# Designing a minibinder against a cupin domain

The target is a cupin type-2 domain-containing protein, a member of a family built on a small β-barrel. The site is formed mostly by loops, with a few strand residues alongside, and mixes acidic side chains with histidines and nonpolar patches.

Target sequence: MVSLQSLDDLEGEPHAELFPGEEPQTIRLSLDEGEEIAPHQHPDRQIVFHQLSGAVDVTLGEETYELSPGDVARFDGDQYVSPKARSDSEALLVLAPREE

Starting minibinder, 85 residues: RNTAGLSPRAKEMYEKYFGSAEAHDYLRRALKRLAKDPRLSEEDREEARFLQSFAAGFSLGDGPVTEEDDRSLERMFDFHERHIA

Predicted starting complex, target first:
Amino acid sequence: MVSLQSLDDLEGEPHAELFPGEEPQTIRLSLDEGEEIAPHQHPDRQIVFHQLSGAVDVTLGEETYELSPGDVARFDGDQYVSPKARSDSEALLVLAPREE
Amino acid sequence: RNTAGLSPRAKEMYEKYFGSAEAHDYLRRALKRLAKDPRLSEEDREEARFLQSFAAGFSLGDGPVTEEDDRSLERMFDFHERHIA
Repeated sequence: MVSLQSLDDLEGEPHAELFPGEEPQTIRLSLDEGEEIAPHQHPDRQIVFHQLSGAVDVTLGEETYELSPGDVARFDGDQYVSPKARSDSEALLVLAPREE
Repeated sequence: RNTAGLSPRAKEMYEKYFGSAEAHDYLRRALKRLAKDPRLSEEDREEARFLQSFAAGFSLGDGPVTEEDDRSLERMFDFHERHIA
């Protein structure tokens, strides 16, 4: 059995779940230019952040990383993360359990 | 999320806007509109932008609810009463 979803069919901004109730949690992040998400955590998760369109500055703790289309970042969800869009942007996030 | 430590006003905002995607989307769109409303003071537009950013992070994150979250939800209550309610 496959769960199949198209990003363009999702409802919800700035974030929308692709497969509600299913692991790993998978999220479309959509931000307008200049829009910012205040620092937040995903405890006990590792995050894969795949930038699809536009550019986003992702602040992890005290460090800021610019992601452009095609960039993929992997980071510890125990850190505070705060994305800020430099341009209208879309990204795919996978929130996986952290391995022991 | 465990909201037991939130003030009554903060709990009201949580229950009203963070319990369903539809209610959250209404809040998000209202704040986005107010952040650009020329009839508001610059201070109120800045508050709308702050609350938009906060609401997105609070909704997306799944860490413990903090005292700072409580204060931000209190700010949301005050702004909501002035401009949204």

Nothing here is measured: all structures and all effects on binding are a model's predictions.

In the starting complex, binder helix 2 faces the acidic target residues E13 and D32. Helix 3 runs along target E35 to A38 and covers P14, H15 and I27, while the loop after it meets target Q41. Each design mutates the incumbent, the best binder so far, and is compared with it. Mutations always refer to the binder.

## The two helices and the adjoining loop

The first design is S53A/F54L. Binder S53 hydrogen-bonds to the backbone of target E36 and A38, and its own backbone pairs with A38, a residue that F54 only grazes. Predicted affinity is much lower, and the model cannot place the binder with confidence. Removing the serine hydroxyl may cost an anchor, but the pair does not show which mutation is responsible.

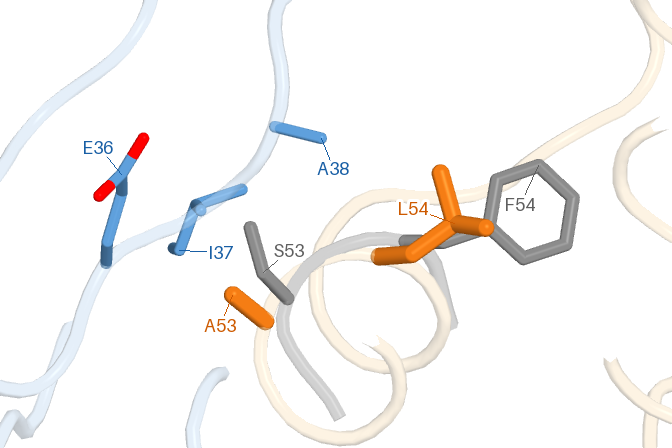
S53A/F54L, laid onto the earlier pose beside target E36, I37 and A38, with old side chains gray, new ones orange and target residues blue. Each close-up shows one of several predicted models, with close polar atoms joined by dashes; the text goes by what most predictions agree on, which may be fewer bonds.

D25L replaces a helix 2 aspartate that makes only glancing contact with target E13. The result is a large predicted loss, again without a reliable binding mode. So marginal a contact does not explain an effect of this size.

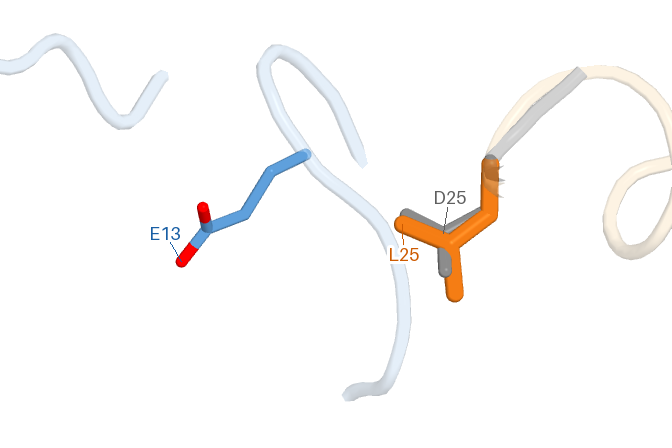
D25L, superimposed on the earlier pose, with target E13.

G61N/D62V alters the loop, where G61 brushes target H40 to H42 and D62 shares a backbone hydrogen bond with Q41. The pair is computed to be highly unfavorable. N61 rests on target H40 and bonds to the Q41 backbone, and V62 lies against P43, but the original backbone pairing disappears. So do binder S59's hydrogen bond to target H15 and L60's packing on H42. The loop probably settles differently, and the new contacts, including some from binder K32 and Q52, do not compensate.

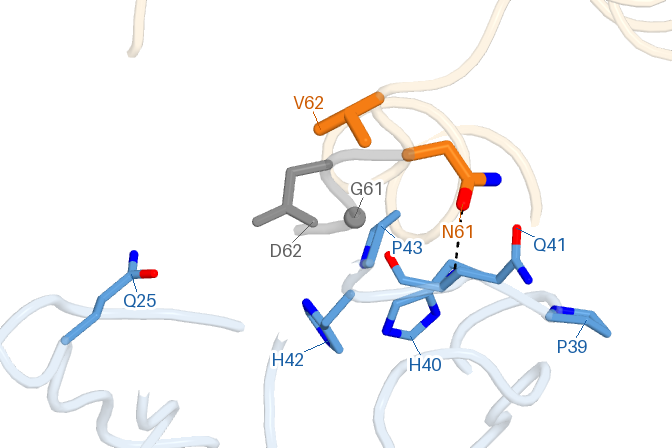
G61N/D62V with target H40, Q41, H42 and P43.

A56V enlarges a helix 3 alanine that sits against target P14 and I37. This is expected to hurt. Valine keeps both neighbors, and binder K32 gains a salt bridge to target E35, but the binder's R28 salt bridge to E13, S59 bond to H15 and L60 packing on H42 are lost. Losses spread over both helices suggest that the extra bulk nudges the binder out of its seat.

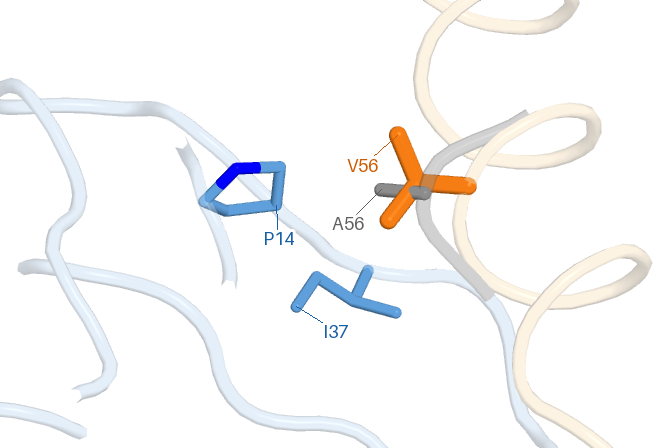
A56V with target P14 and I37.

D62V then appears alone, at the residue whose backbone pairs with target Q41. It is predicted to be severely damaging, and no dependable complex emerges. Valine has the same backbone bonding groups as aspartate, but its branched side chain may disfavor the loop shape that presents them.

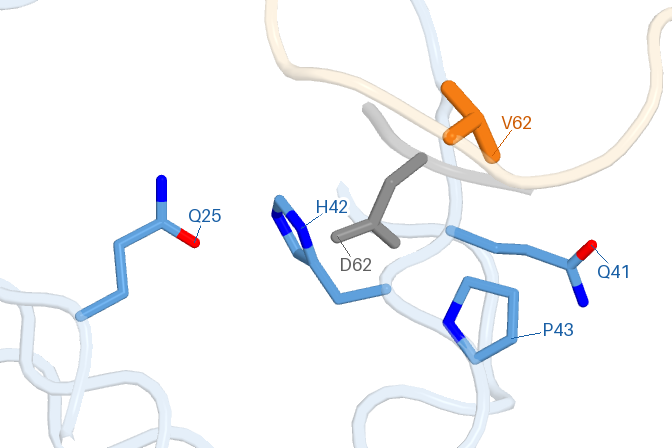
D62V with target Q41, H42 and P43.

## The acidic patch and the histidines

D25Y/R28K changes both the peripheral D25 and R28, which lies along target E13, forms a salt bridge with it and bonds to its backbone. Predicted affinity falls sharply. Y25 finds no lasting partner, while K28 keeps the backbone bond and contacts target P14 but loses the salt bridge. Binder S59 and L60 let go of target H15 and H42 respectively, although D62 gains a salt bridge to R45. Lysine may mimic arginine's flat, many-pronged end poorly, but the tyrosine could equally be responsible.

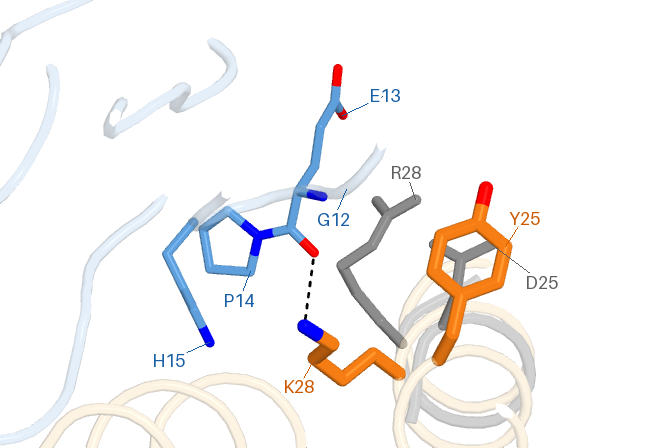
D25Y/R28K with target G12, E13, P14 and H15.

L60R puts a charge in place of the leucine that packs on target H15, I27, H40 and H42. It is predicted to be tolerated, with essentially no change, and the incumbent stays. Arginine still lies on H15 and I27 and reaches target E17 for a salt bridge, which plausibly offsets the reduced packing. Binder S59 loses its bond to H15 here too, so that bond seems dispensable.

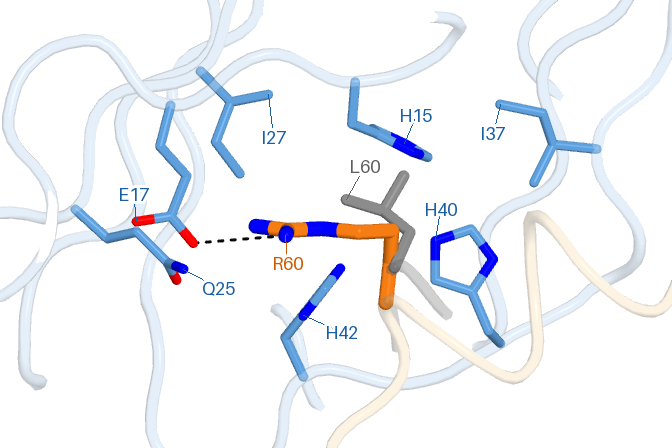
L60R with target H15, E17, I27, H40 and H42.

R28V/D62V replaces both the arginine that grips target E13 and the aspartate paired with Q41. A large loss is predicted, and the binder's position becomes uncertain. Since D62V does as much alone, this design says little about valine at position 28.

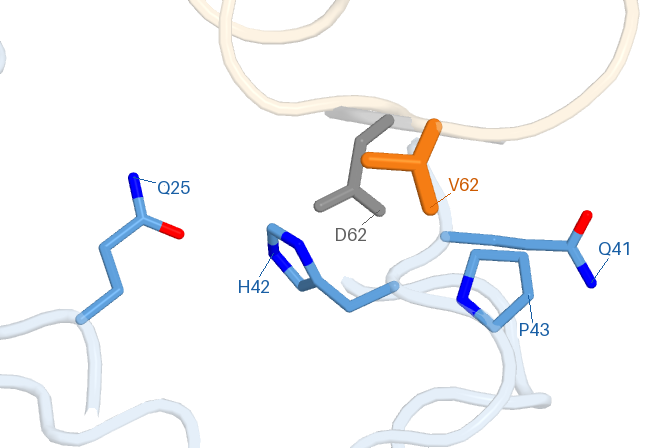
The D62V mutation with target Q41, H42 and P43.

F54L, now by itself, exchanges the phenylalanine that skims target A38. The mutation is computed to be strongly unfavorable, leaving no trustworthy pose. Target contacts do not account for this; the ring may instead support the binder's own fold. F54L could thus explain the first design's result without any contribution from S53A.

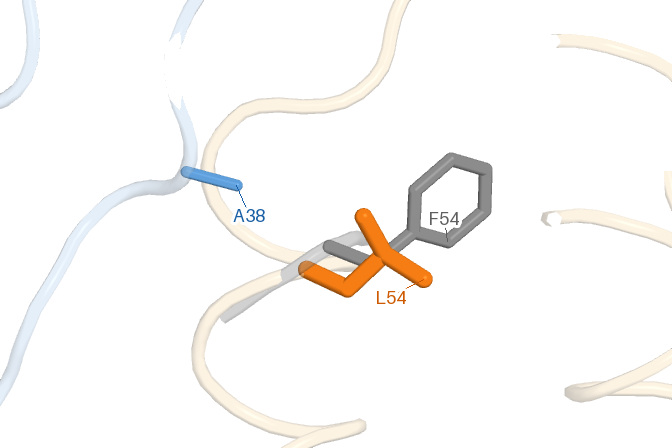
F54L, overlaid on the earlier pose, with target A38.

D25S shortens and neutralizes the aspartate on the fringe of target E13. Predicted affinity is about unchanged, and the mutation is not kept. Serine has no persistent contact, and binder R28 trades its bond to the E13 backbone for a salt bridge with target E35. The negative charge at position 25 appears to matter little.

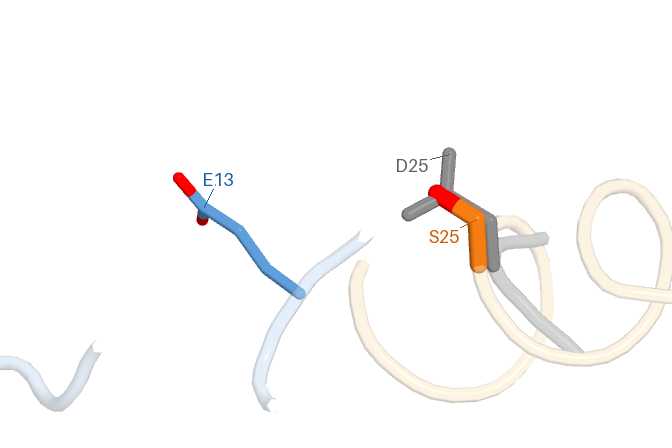
D25S with target E13.

## The proline patch and the edges of the site

H24F changes a helix 2 histidine that has no stable contact with the target. It is predicted to be advantageous, and this design becomes the incumbent. The phenylalanine packs on target P14. Aromatic rings stack well against proline, and a more hydrophobic ring probably gains more from covering this patch than histidine can.

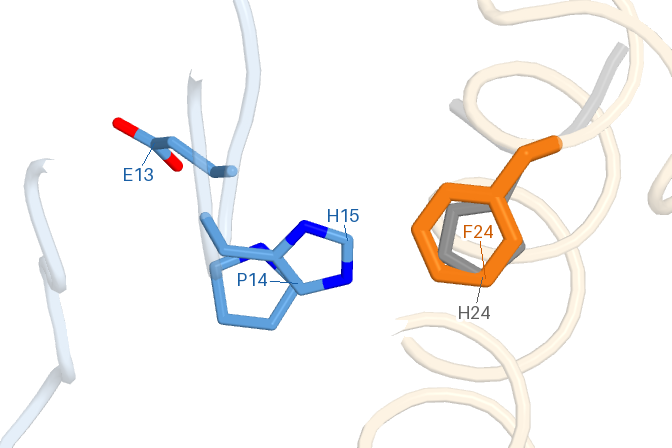
H24F with target E13, P14 and H15.

A56L, made with F24 in place, returns to the alanine lodged against target P14 and I37. Predicted affinity is lower. Leucine touches both residues, but binder F24 comes off P14, R28 loses its salt bridge to target E13, and S59 its bond to H15. As with valine, the likeliest reading is that the space suits a methyl group and that larger side chains displace neighboring contacts.

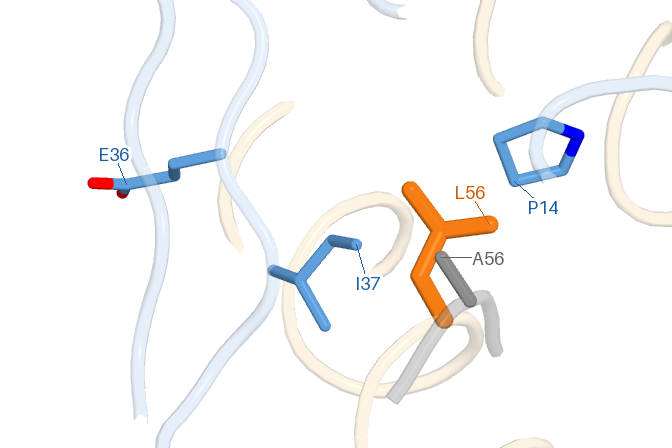
A56L with target P14, E36 and I37.

L60T/G61L mutates the leucine covering target I27 and the histidines, along with the glycine next to H40, Q41 and H42. The pair is expected to hurt badly, and the model settles on no convincing complex. Threonine lacks the reach of leucine or arginine, and the loop may need glycine's flexibility, but the two effects cannot be separated.

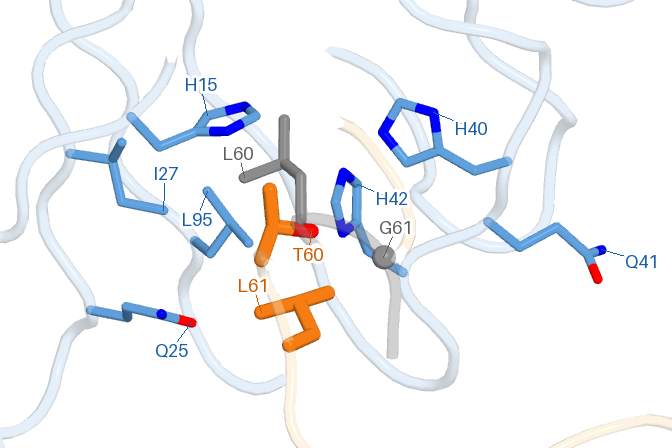
L60T/G61L with target H15, I27, H40, Q41 and H42.

K32H/F54V replaces the binder lysine that forms a salt bridge with target D32 and the phenylalanine at the edge of A38. This is computed to be very unfavorable. Binder H32, shorter and mostly uncharged, holds no target residue, while V54 remains marginal to A38. Binder S53 also loses its bond to target E36, and A56 its packing on P14. Helix 3 may have shifted without the F54 ring, though the missing charge could also contribute.

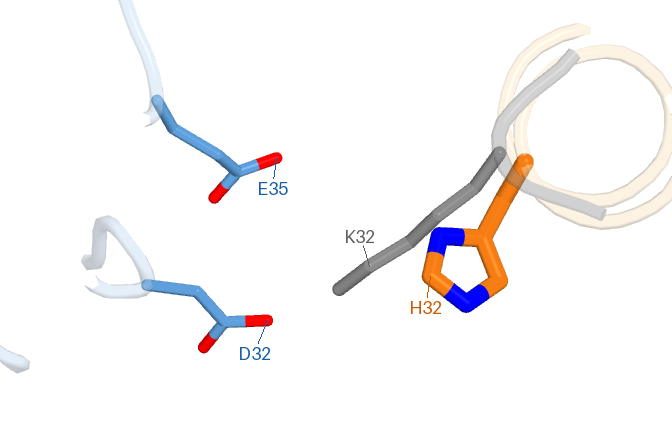
The K32H mutation with target D32 and E35.

F24H/S53Y reverts the phenylalanine on target P14 and replaces the serine bonded to the backbone of E36 and A38. It brings a steep predicted loss. H24 scarcely reaches P14. Y53 spreads over target E36 to A38 and keeps the backbone pairing, but loses the serine's side-chain bonds, while binder A56, S59 and L60 each give up contacts. The reversion presumably costs the earlier gain, and the bulky tyrosine may also lift helix 3.

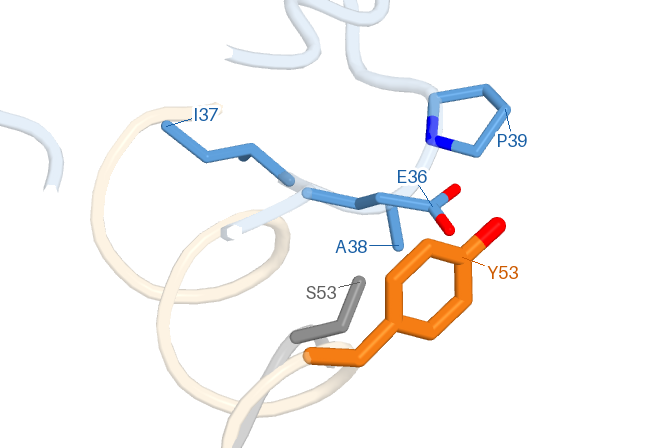
The S53Y mutation with target E36, I37, A38 and P39.

G63L adds a side chain to a loop glycine whose backbone hydrogen-bonds with that of target Q41 in the incumbent. It is predicted to be highly damaging, with no credible placement of the binder. Glycine can adopt backbone angles and fit spaces that leucine cannot, and either property may be needed here.

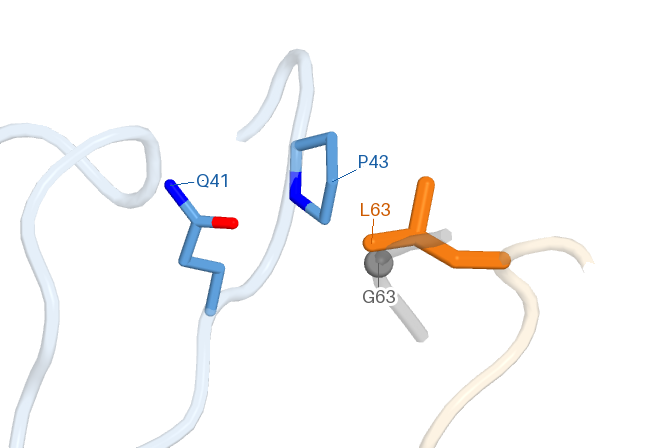
G63L with target Q41 and P43.

F54Y/L60R adds a hydroxyl to the ring bordering target A38 and again replaces the leucine on H15, I27, H40 and H42. Predicted affinity is far lower. Y54 stays peripheral. R60 packs on target H15, forms a salt bridge with E17 and bonds to H42 through its backbone, while binder S59 releases H15. Because L60R was neutral before, suspicion falls on F54Y, perhaps through disturbed packing within the binder, although that comparison predates F24.

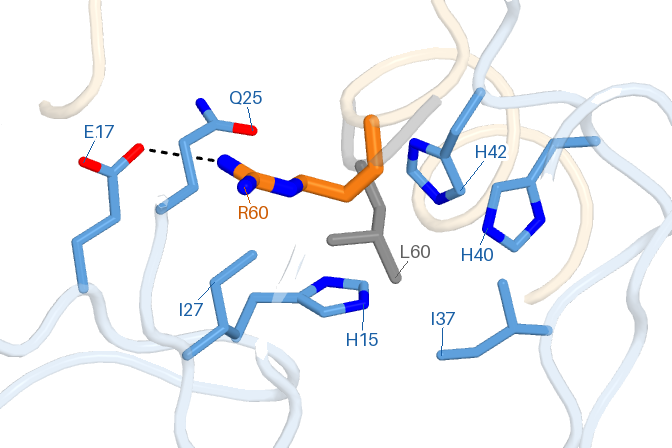
The L60R mutation with target H15, E17, I27 and H42.

## The surface from target E13 to H15

D25L/S59A changes an aspartate that by now has no consistent target contact and the serine hydrogen-bonded to target H15. The pair is expected to help, and both mutations pass into the new incumbent. L25 packs on target E13, whereas A59 hardly touches H15. Binder R28 adds packing on target P14 and a salt bridge to E35, and K32 gains one to E13.

The contrast with the large predicted loss from D25L alone shows how much context matters. F24 or A59 may let helix 2 sit where leucine can cover the nonpolar stem of the glutamate, but neither mutation in this pair can be credited separately.

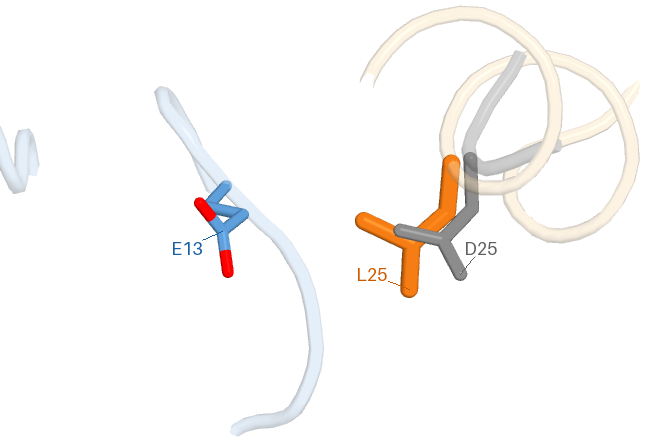
The D25L mutation with target E13.

R28Y replaces an arginine that now packs on target E13 and P14 and forms salt bridges with E13 and E35. The result is a predicted gain, and the design takes over as incumbent. Tyrosine preserves the packing and hydrogen-bonds to E35. Meanwhile, binder R29 moves onto target E13 and forms a salt bridge, and K32 adds one to E35. The ring probably covers the proline patch well while its basic neighbors take over the charge pairing.

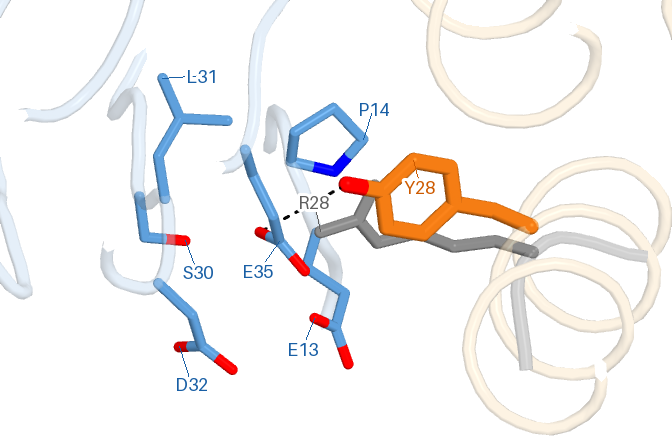
R28Y with target E13, P14, D32 and E35.

## What the target wants from a binder

The best design overall carries H24F/D25L/R28Y/S59A. Its interface is modelled with confidence, and its predicted affinity is much higher than that of the starting binder.

Final sequence: RNTAGLSPRAKEMYEKYFGSAEAFLYLYRALKRLAKDPRLSEEDREEARFLQSFAAGFALGDGPVTEEDDRSLERMFDFHERHIA

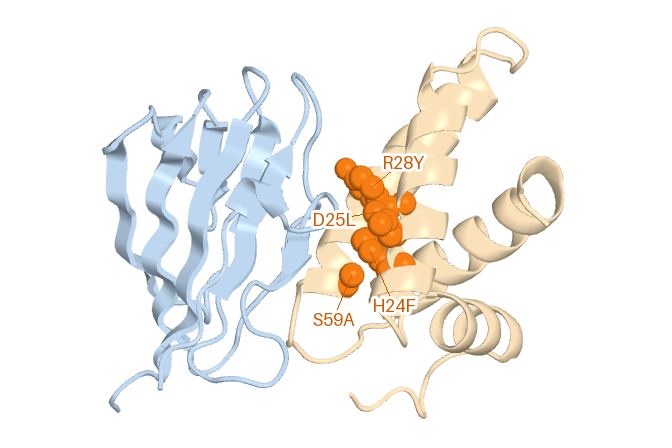
The final complex, with the target pale blue, the binder pale orange and side chains that differ from the start as orange spheres.

On helix 2, the predictions favor nonpolar cover for target G12 to H15, bordered by positive charge. Aromatic rings at binder positions 24 and 28 lie on target P14, with the Y28 hydroxyl reaching E35. Leucine suits position 25, though only in the company of F24 and A59 among the backgrounds tried. Binder R29 and K32 supply long basic side chains for the target's E13, D32 and E35.

On helix 3, they favor a close fit. Binder Q52 bonds to target E35, the small polar S53 to the backbone of E36 and A38, and A56 fits against P14 and I37. Position 60 appears to need a long side chain over target H15, either leucine or, in the starting background, arginine. Position 59 can do without a hydrogen bond.

The predictions argue against enlarging A56, replacing F54 despite its slight target contact, or putting bulky nonpolar residues into the loop from G61 to G63. Keeping that loop intact preserves the backbone pairing with target Q41, at the opposite end of the interface from the aromatic rings.